The target was the acyl carrier protein MmaB from Mycobacterium marinum.

Target sequence: MADPVRQRILLAVCDVLYIDETDLIDGDATDLRDLGLDSVRFVLLMKRLGVDRESELPSRLAENLSIEGWVSELSQSELESPT

Starting minibinder: SSPEEIAARLEVVAILNPEFDPIMNGLVETKKAVDAEGKEEDKAKLEALRKEFHEIFNKLWDAIDAVQ

Co-folded model of the target and the binder:
Amino acid sequence: MADPVRQRILLAVCDVLYIDETDLIDGDATDLRDLGLDSVRFVLLMKRLGVDRESELPSRLAENLSIEGWVSELSQSELESPT
Amino acid sequence: SSPEEIAARLEVVAILNPEFDPIMNGLVETKKAVDAEGKEEDKAKLEALRKEFHEIFNKLWDAIDAVQ
Repeated sequence: MADPVRQRILLAVCDVLYIDETDLIDGDATDLRDLGLDSVRFVLLMKRLGVDRESELPSRLAENLSIEGWVSELSQSELESPT
Repeated sequence: SSPEEIAARLEVVAILNPEFDPIMNGLVETKKAVDAEGKEEDKAKLEALRKEFHEIFNKLWDAIDAVQ
């Protein structure tokens, strides 16, 4: 089954960084900084993903700049806030 | 927003963007070090970087909002 959290993250990343899923040379472990992620695009991604700017999530996501790291962090957040 | 307000906010973004990248890179590398060895000095560095991150992240968010 498709993981809806992963799909949401993947779509946001591809849209903000102007990339395709095939650019993820190391799959979900790909370092997003190698694909053009910088601080501005990071903020745009937080806004796109609806991350609460007051929470601990932005710093935790910044500690792991990869889709697999973001899936892990946001999957836990989605379970606690199902809307 | 007026052209003058947009130009001022883009100037703020340009100032904050290069200050933020070292903090993000530091967060990534320091988290890896903590996960690998758990040295107390790296944990303290991670906490300091998280505090710096919080401050500049919110400033950059506000600046980006102002130009959108």

All structures and outcomes here came from computed models of the complex, not from measurements.

## K31R

The first mutant, K31R in the binder's helix 1, ranked about level with the start. The lysine had rested against the target's E63, and arginine kept that contact while adding a salt bridge. Pairing the charges brought no clear gain, so the start remained the running best.

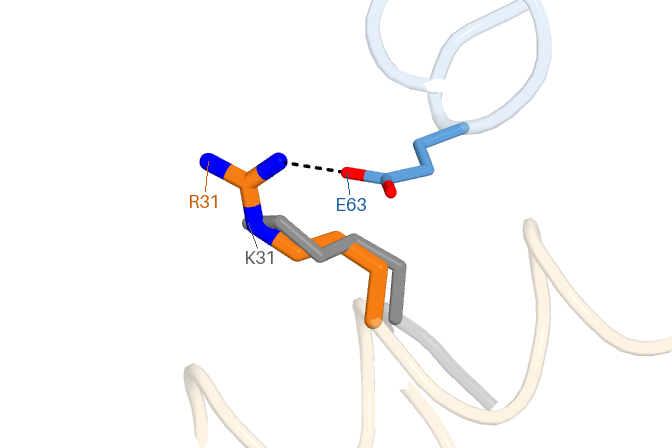
K31R beside target E63, with the old side chain in gray, the new one in orange and the target residue in blue. These views use one predicted model apiece and draw its polar contacts as dashes; the text follows the consensus of the predictions, so the two can differ.

## N58D

Over in helix 2, N58D was computed to be neutral. Asparagine had hydrogen-bonded to the target's R53; aspartate kept the backbone bond and formed a salt bridge. Charges must shed water to pair up, which may have cancelled the benefit, and the change was not kept.

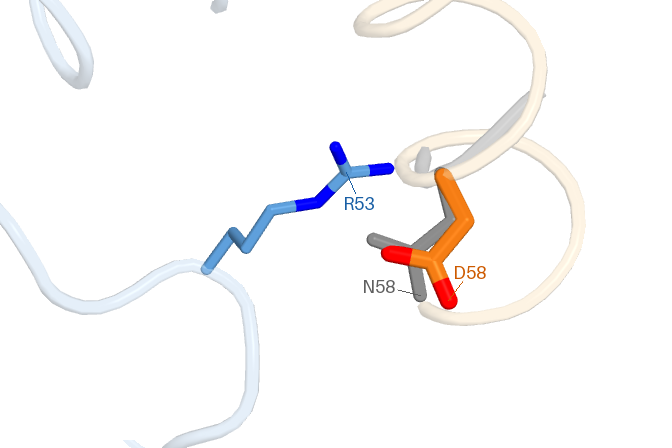
The binder's N58D next to target R53.

## V28R and D65W

Next came V28R in helix 1 with D65W in helix 2, and this mutant ranked lower than the start. Valine had lain against the target's R33 and L65. Arginine reached a salt bridge with target D31, but also brought its positive charge close to R33. Tryptophan, meanwhile, replaced a salt bridge to target K47 with simple packing. Either the repulsion or the lost charge pair could have been responsible.

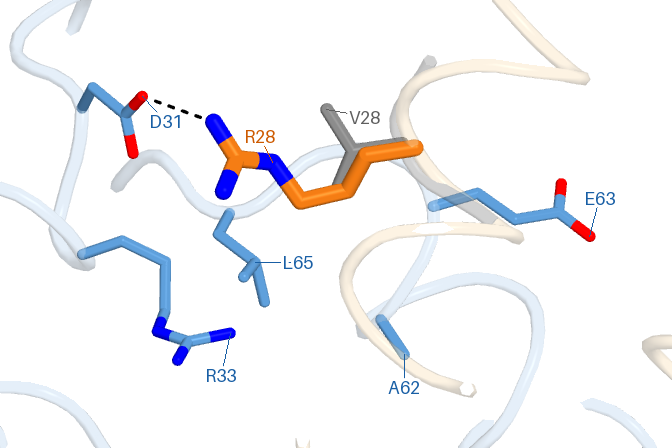
V28R among target residues D31, R33, A62, E63 and L65.

## N25Y and L27K

With N25Y and L27K, both in helix 1, the design was expected to be a far weaker binder. N25 had hydrogen-bonded to the target's R33, whereas tyrosine found no lasting partner. L27 had leaned on target E63, and lysine lay against A62 and E63 without forming a salt bridge. Nearby, the binder's N17 and F20 lost contacts around target S39, so the pair may have unsettled this stretch of helix.

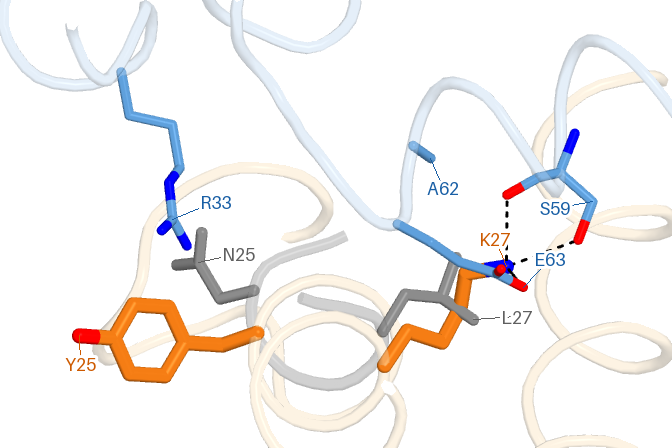
L27K and N25Y with target R33, S59, A62 and E63.

## I56T and N58H

The helix 2 pair I56T and N58H left the ranking essentially unchanged. Neither residue at binder position 56 made steady contact with the target. Histidine at 58 still hydrogen-bonded to target R53 and also packed against it, suggesting that several polar side chains could serve there. The start stayed in place.

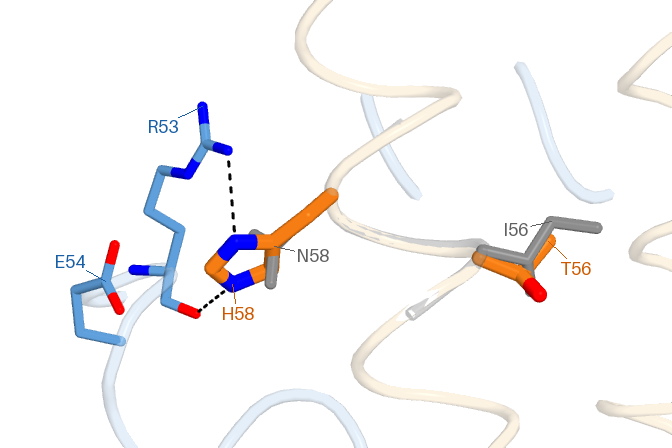
N58H and I56T, shown with target R53 and E54.

## D21L and F53V

Combining D21L in helix 1 with F53V in helix 2 was also computed to be neutral. Leucine gave up aspartate's side-chain hydrogen bond to target S39, although its backbone bonded to that serine. The binder's F53 had spanned target F42, P58, S59 and A62, while valine reached only S59. The contacts did not explain why so much packing could go without a penalty. Neither change was carried forward.

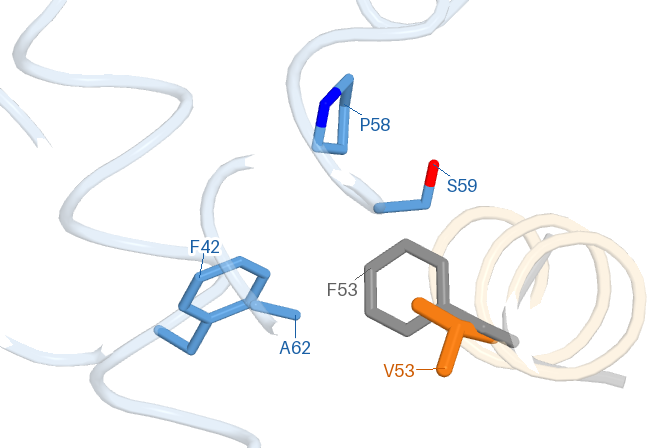
F53V facing target F42, P58, S59 and A62.

## K31E and F57D

K31E in helix 1 and F57D in helix 2 were together computed to be unfavorable. Glutamate still touched the target's E63, as lysine had. The binder's F57, however, had sat in a largely hydrophobic patch formed by target F42, V43, M46, R53 and P58, and aspartate only grazed it. Putting a small, charged group on that greasy surface was the likelier cause, though it was not tested alone.

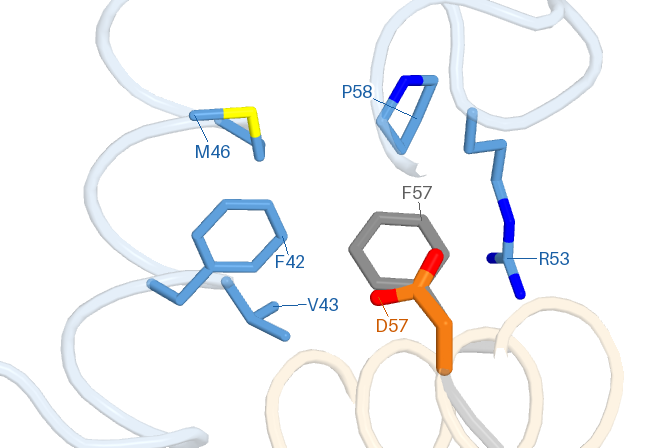
F57D with target F42, V43, M46, R53 and P58.

## L60F and D65L

Toward the end of helix 2, L60F with D65L ranked below the start. The binder's L60 had touched target S39 and V43, and phenylalanine added V40. Leucine at binder position 65 lay against target K47 but could not pair with its charge. Both mutants that removed this salt bridge thus fared worse, which pointed to a role for the aspartate, although each carried another change.

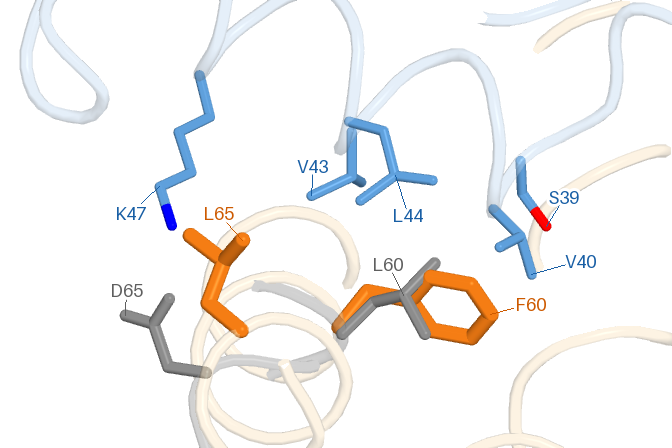
L60F and D65L alongside target S39, V40, V43, L44 and K47.

## I6L and L46N

The mutant carrying I6L in helix 1 and L46N in helix 2 was expected to be a stronger binder, and it became the running best. Position 6 had no steady target contact before or after. At 46, packing against target E63 gave way to a hydrogen bond. Elsewhere, the binder's L10 met target V40 and its E11 paired with target R41, while its N17 lost contacts. Helix 1 may have settled differently, but neither change could be credited alone.

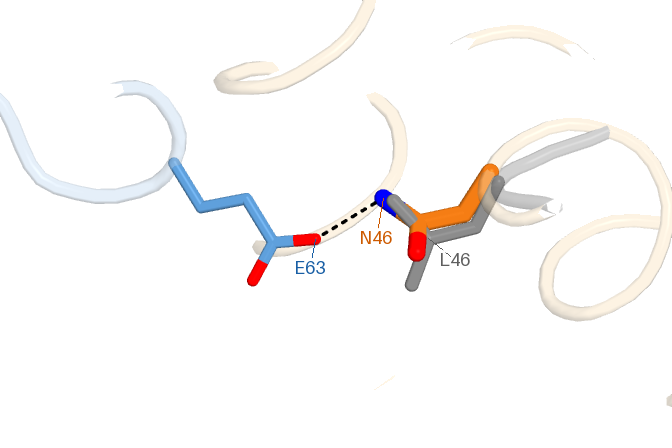
The binder's L46N beside target E63.

## D21M and N58Q

On that new background, D21M with N58Q ranked about the same and was not retained. Methionine traded hydrogen bonds to target S39 for packing on D38 and S39, and removed a negative charge from beside D38. Those effects may have offset each other. Glutamine at binder position 58 preserved the hydrogen bonding to target R53.

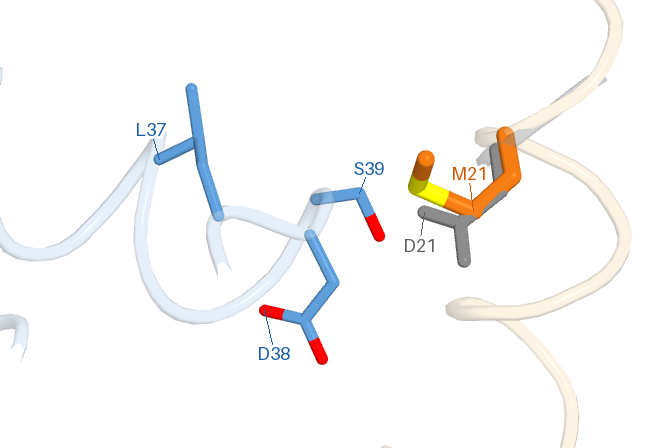
D21M near target L37, D38 and S39.

## R50K and W61F

Two conservative changes in helix 2, R50K and W61F, gave what was expected to be a weaker binder than the running best. Arginine had formed salt bridges with target E56 and E63; lysine kept the one to E63. Phenylalanine held on to target V43, K47 and R53 but, being smaller than tryptophan, missed M46. The binder's L10 and E11 contacts also disappeared, and this mutant alone could not separate these losses.

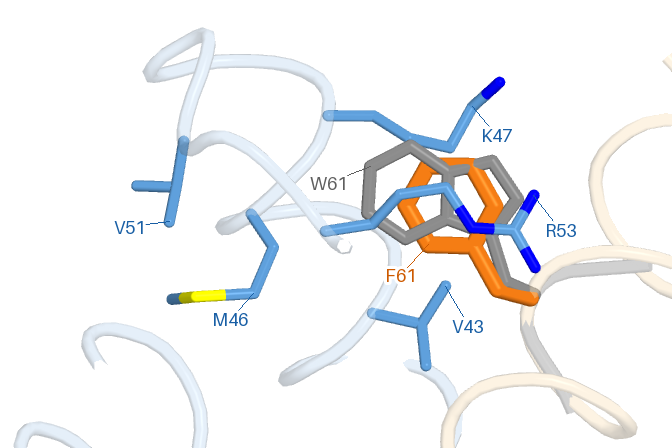
W61F with target V43, M46, K47, V51 and R53.

## V28Y and W61D

V28Y together with W61D was computed to be strongly unfavorable. Tyrosine touched the same target residues as valine, namely R33, E63 and L65. Aspartate at binder position 61 gained salt bridges to target K47 and R53, but lost M46 and offered none of tryptophan's broad ring surface. The likely reading was that charge pairs could not replace aromatic packing here, although the bulkier tyrosine may have contributed.

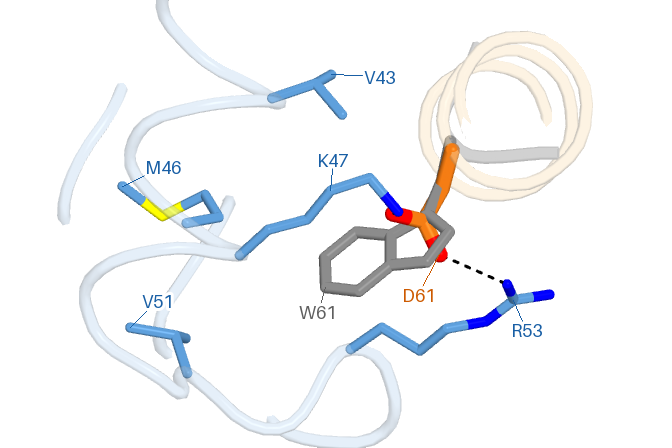
W61D among target V43, M46, K47, V51 and R53.

## N25R and A66E

Pairing N25R in helix 1 with A66E near the end of helix 2 lowered the ranking. Position 66 made no steady target contact in either form. Arginine at 25 lost the hydrogen bond to target R33 and only brushed that similarly charged residue. As with tyrosine earlier, a large side chain seemed a poor substitute for asparagine, though neither was tried alone.

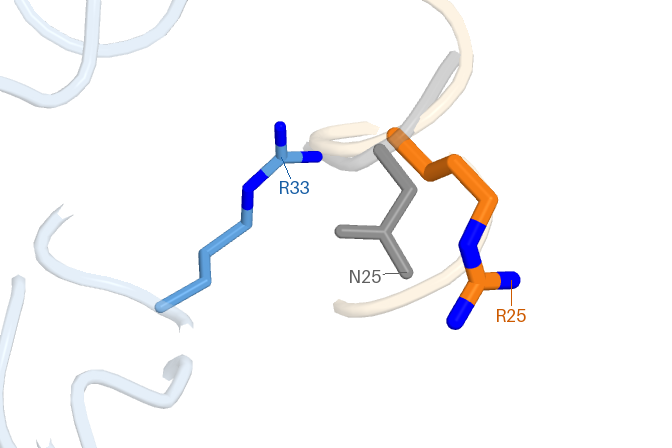
The binder's N25R next to target R33.

## P18A

The single change P18A, in helix 1, was computed to be favorable and joined the running best. Neither proline nor alanine held a contact with the target. The neighboring N17, however, gained hydrogen bonds to target D38 and to the backbone of S39 and V40, while the binder's L10 and E11 contacts fell away. Proline constrains the backbone and lacks an amide hydrogen, so replacing it plausibly let this segment sit better.

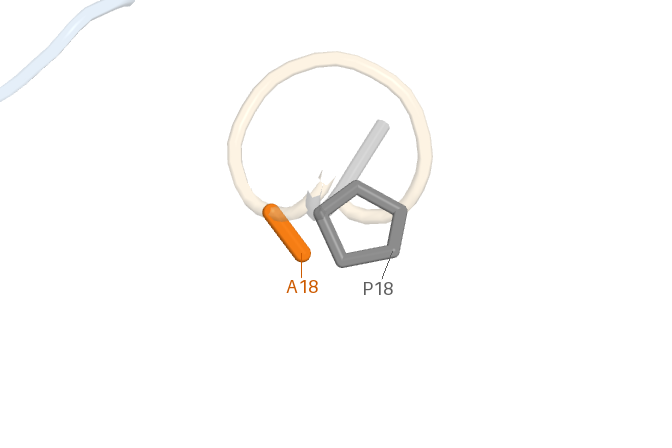
P18A on the binder, with no target residue close enough to be drawn.

## N17A and W61F

When N17A was combined with W61F, the mutant ranked level with the running best, which stayed as it was. Alanine lost asparagine's side-chain hydrogen bonds but made a backbone bond to target S39, so those bonds were probably not the whole story behind P18A. Phenylalanine again missed target M46. Its acceptance here suggested that R50K had contributed to the earlier drop, although the backgrounds differed.

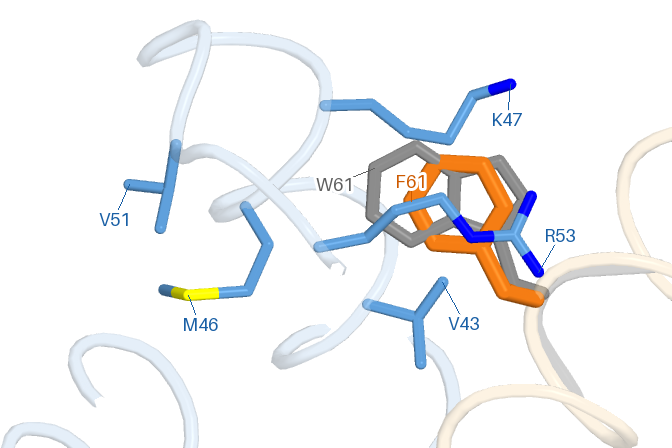
W61F in this mutant, with target V43, M46, K47, V51 and R53.

## F20L and N46L

F20L in helix 1, with N46L in helix 2, ranked higher, and both changes were carried forward. Leucine at 20 rested on target S39, as phenylalanine had. Position 46 returned to its original leucine, exchanging the hydrogen bond to target E63 for packing. The binder's M24 also reached target A62, and its H54 touched target E54. A smaller residue at 20 may have allowed a closer fit, but the two changes were not separated.

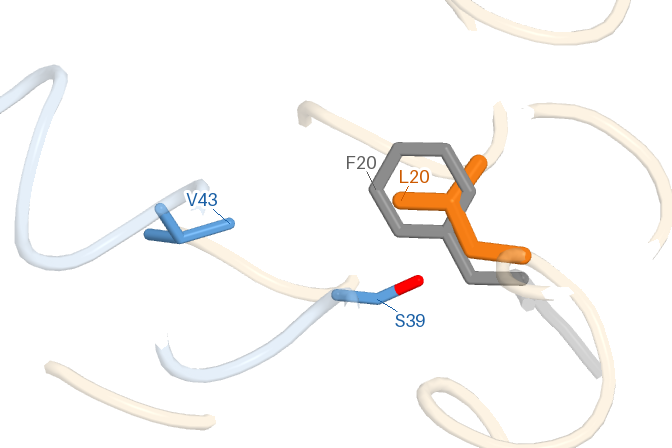
F20L beside target S39 and V43.

## D21M and H54F

D21M in helix 1 with H54F in helix 2 was computed to make little difference and was not kept. Methionine replaced aspartate's side-chain hydrogen bonds to target S39 with packing on R33 and D38. Histidine had touched target E54, whereas phenylalanine lay against E56, P58 and S59. The added packing brought no evident net gain.

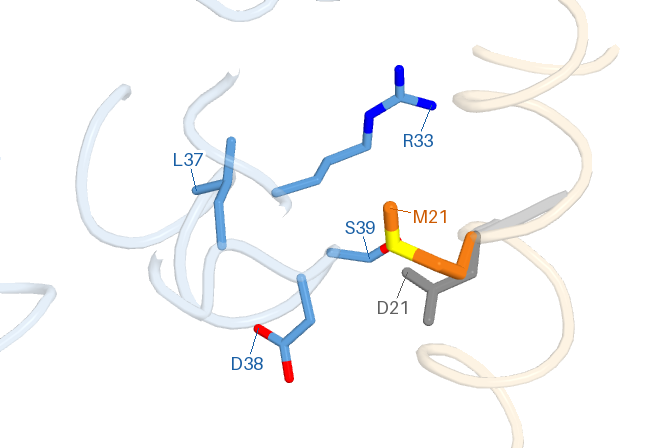
D21M with target R33, L37, D38 and S39.

## What the predictions favored

The best design overall came from the F20L and N46L mutant. It differed from the start by I6L, P18A and F20L, ranked far higher, and had a confidently predicted interface.

Final sequence: SSPEELAARLEVVAILNAELDPIMNGLVETKKAVDAEGKEEDKAKLEALRKEFHEIFNKLWDAIDAVQ

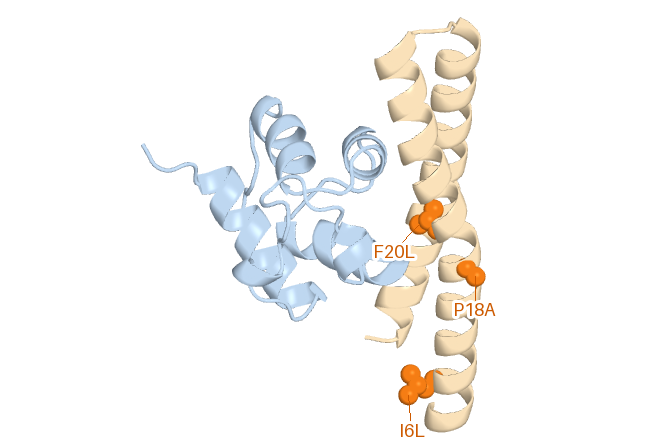
The whole final complex, with the target in pale blue, the binder in pale orange and the side chains that differ from the start as orange spheres.

So what did this target want? Most changes came in pairs, so the answer was largely an inference. The predictions favored aromatic side chains at binder positions 57 and 61, covering the hydrophobic surface around target F42, V43 and M46. Phenylalanine could stand in for W61 in one setting, but mutants with aspartate at either position ranked lower. The binder's M24, V28, L60 and I64 supplied further nonpolar packing.

Around that core, the predictions favored particular polar partners on the binder: N25 for target R33, R50 for target E63, and D65 for target K47. Binder positions 21 and 58 were more forgiving, and extra salt bridges at 31 or 58 earned nothing clear. Near target S39, the preferred binder had alanine rather than proline at 18, along with leucine at 20. The things to avoid were acidic residues in the aromatic core, large or positive side chains facing target R33, and loss of the negative charge opposite target K47.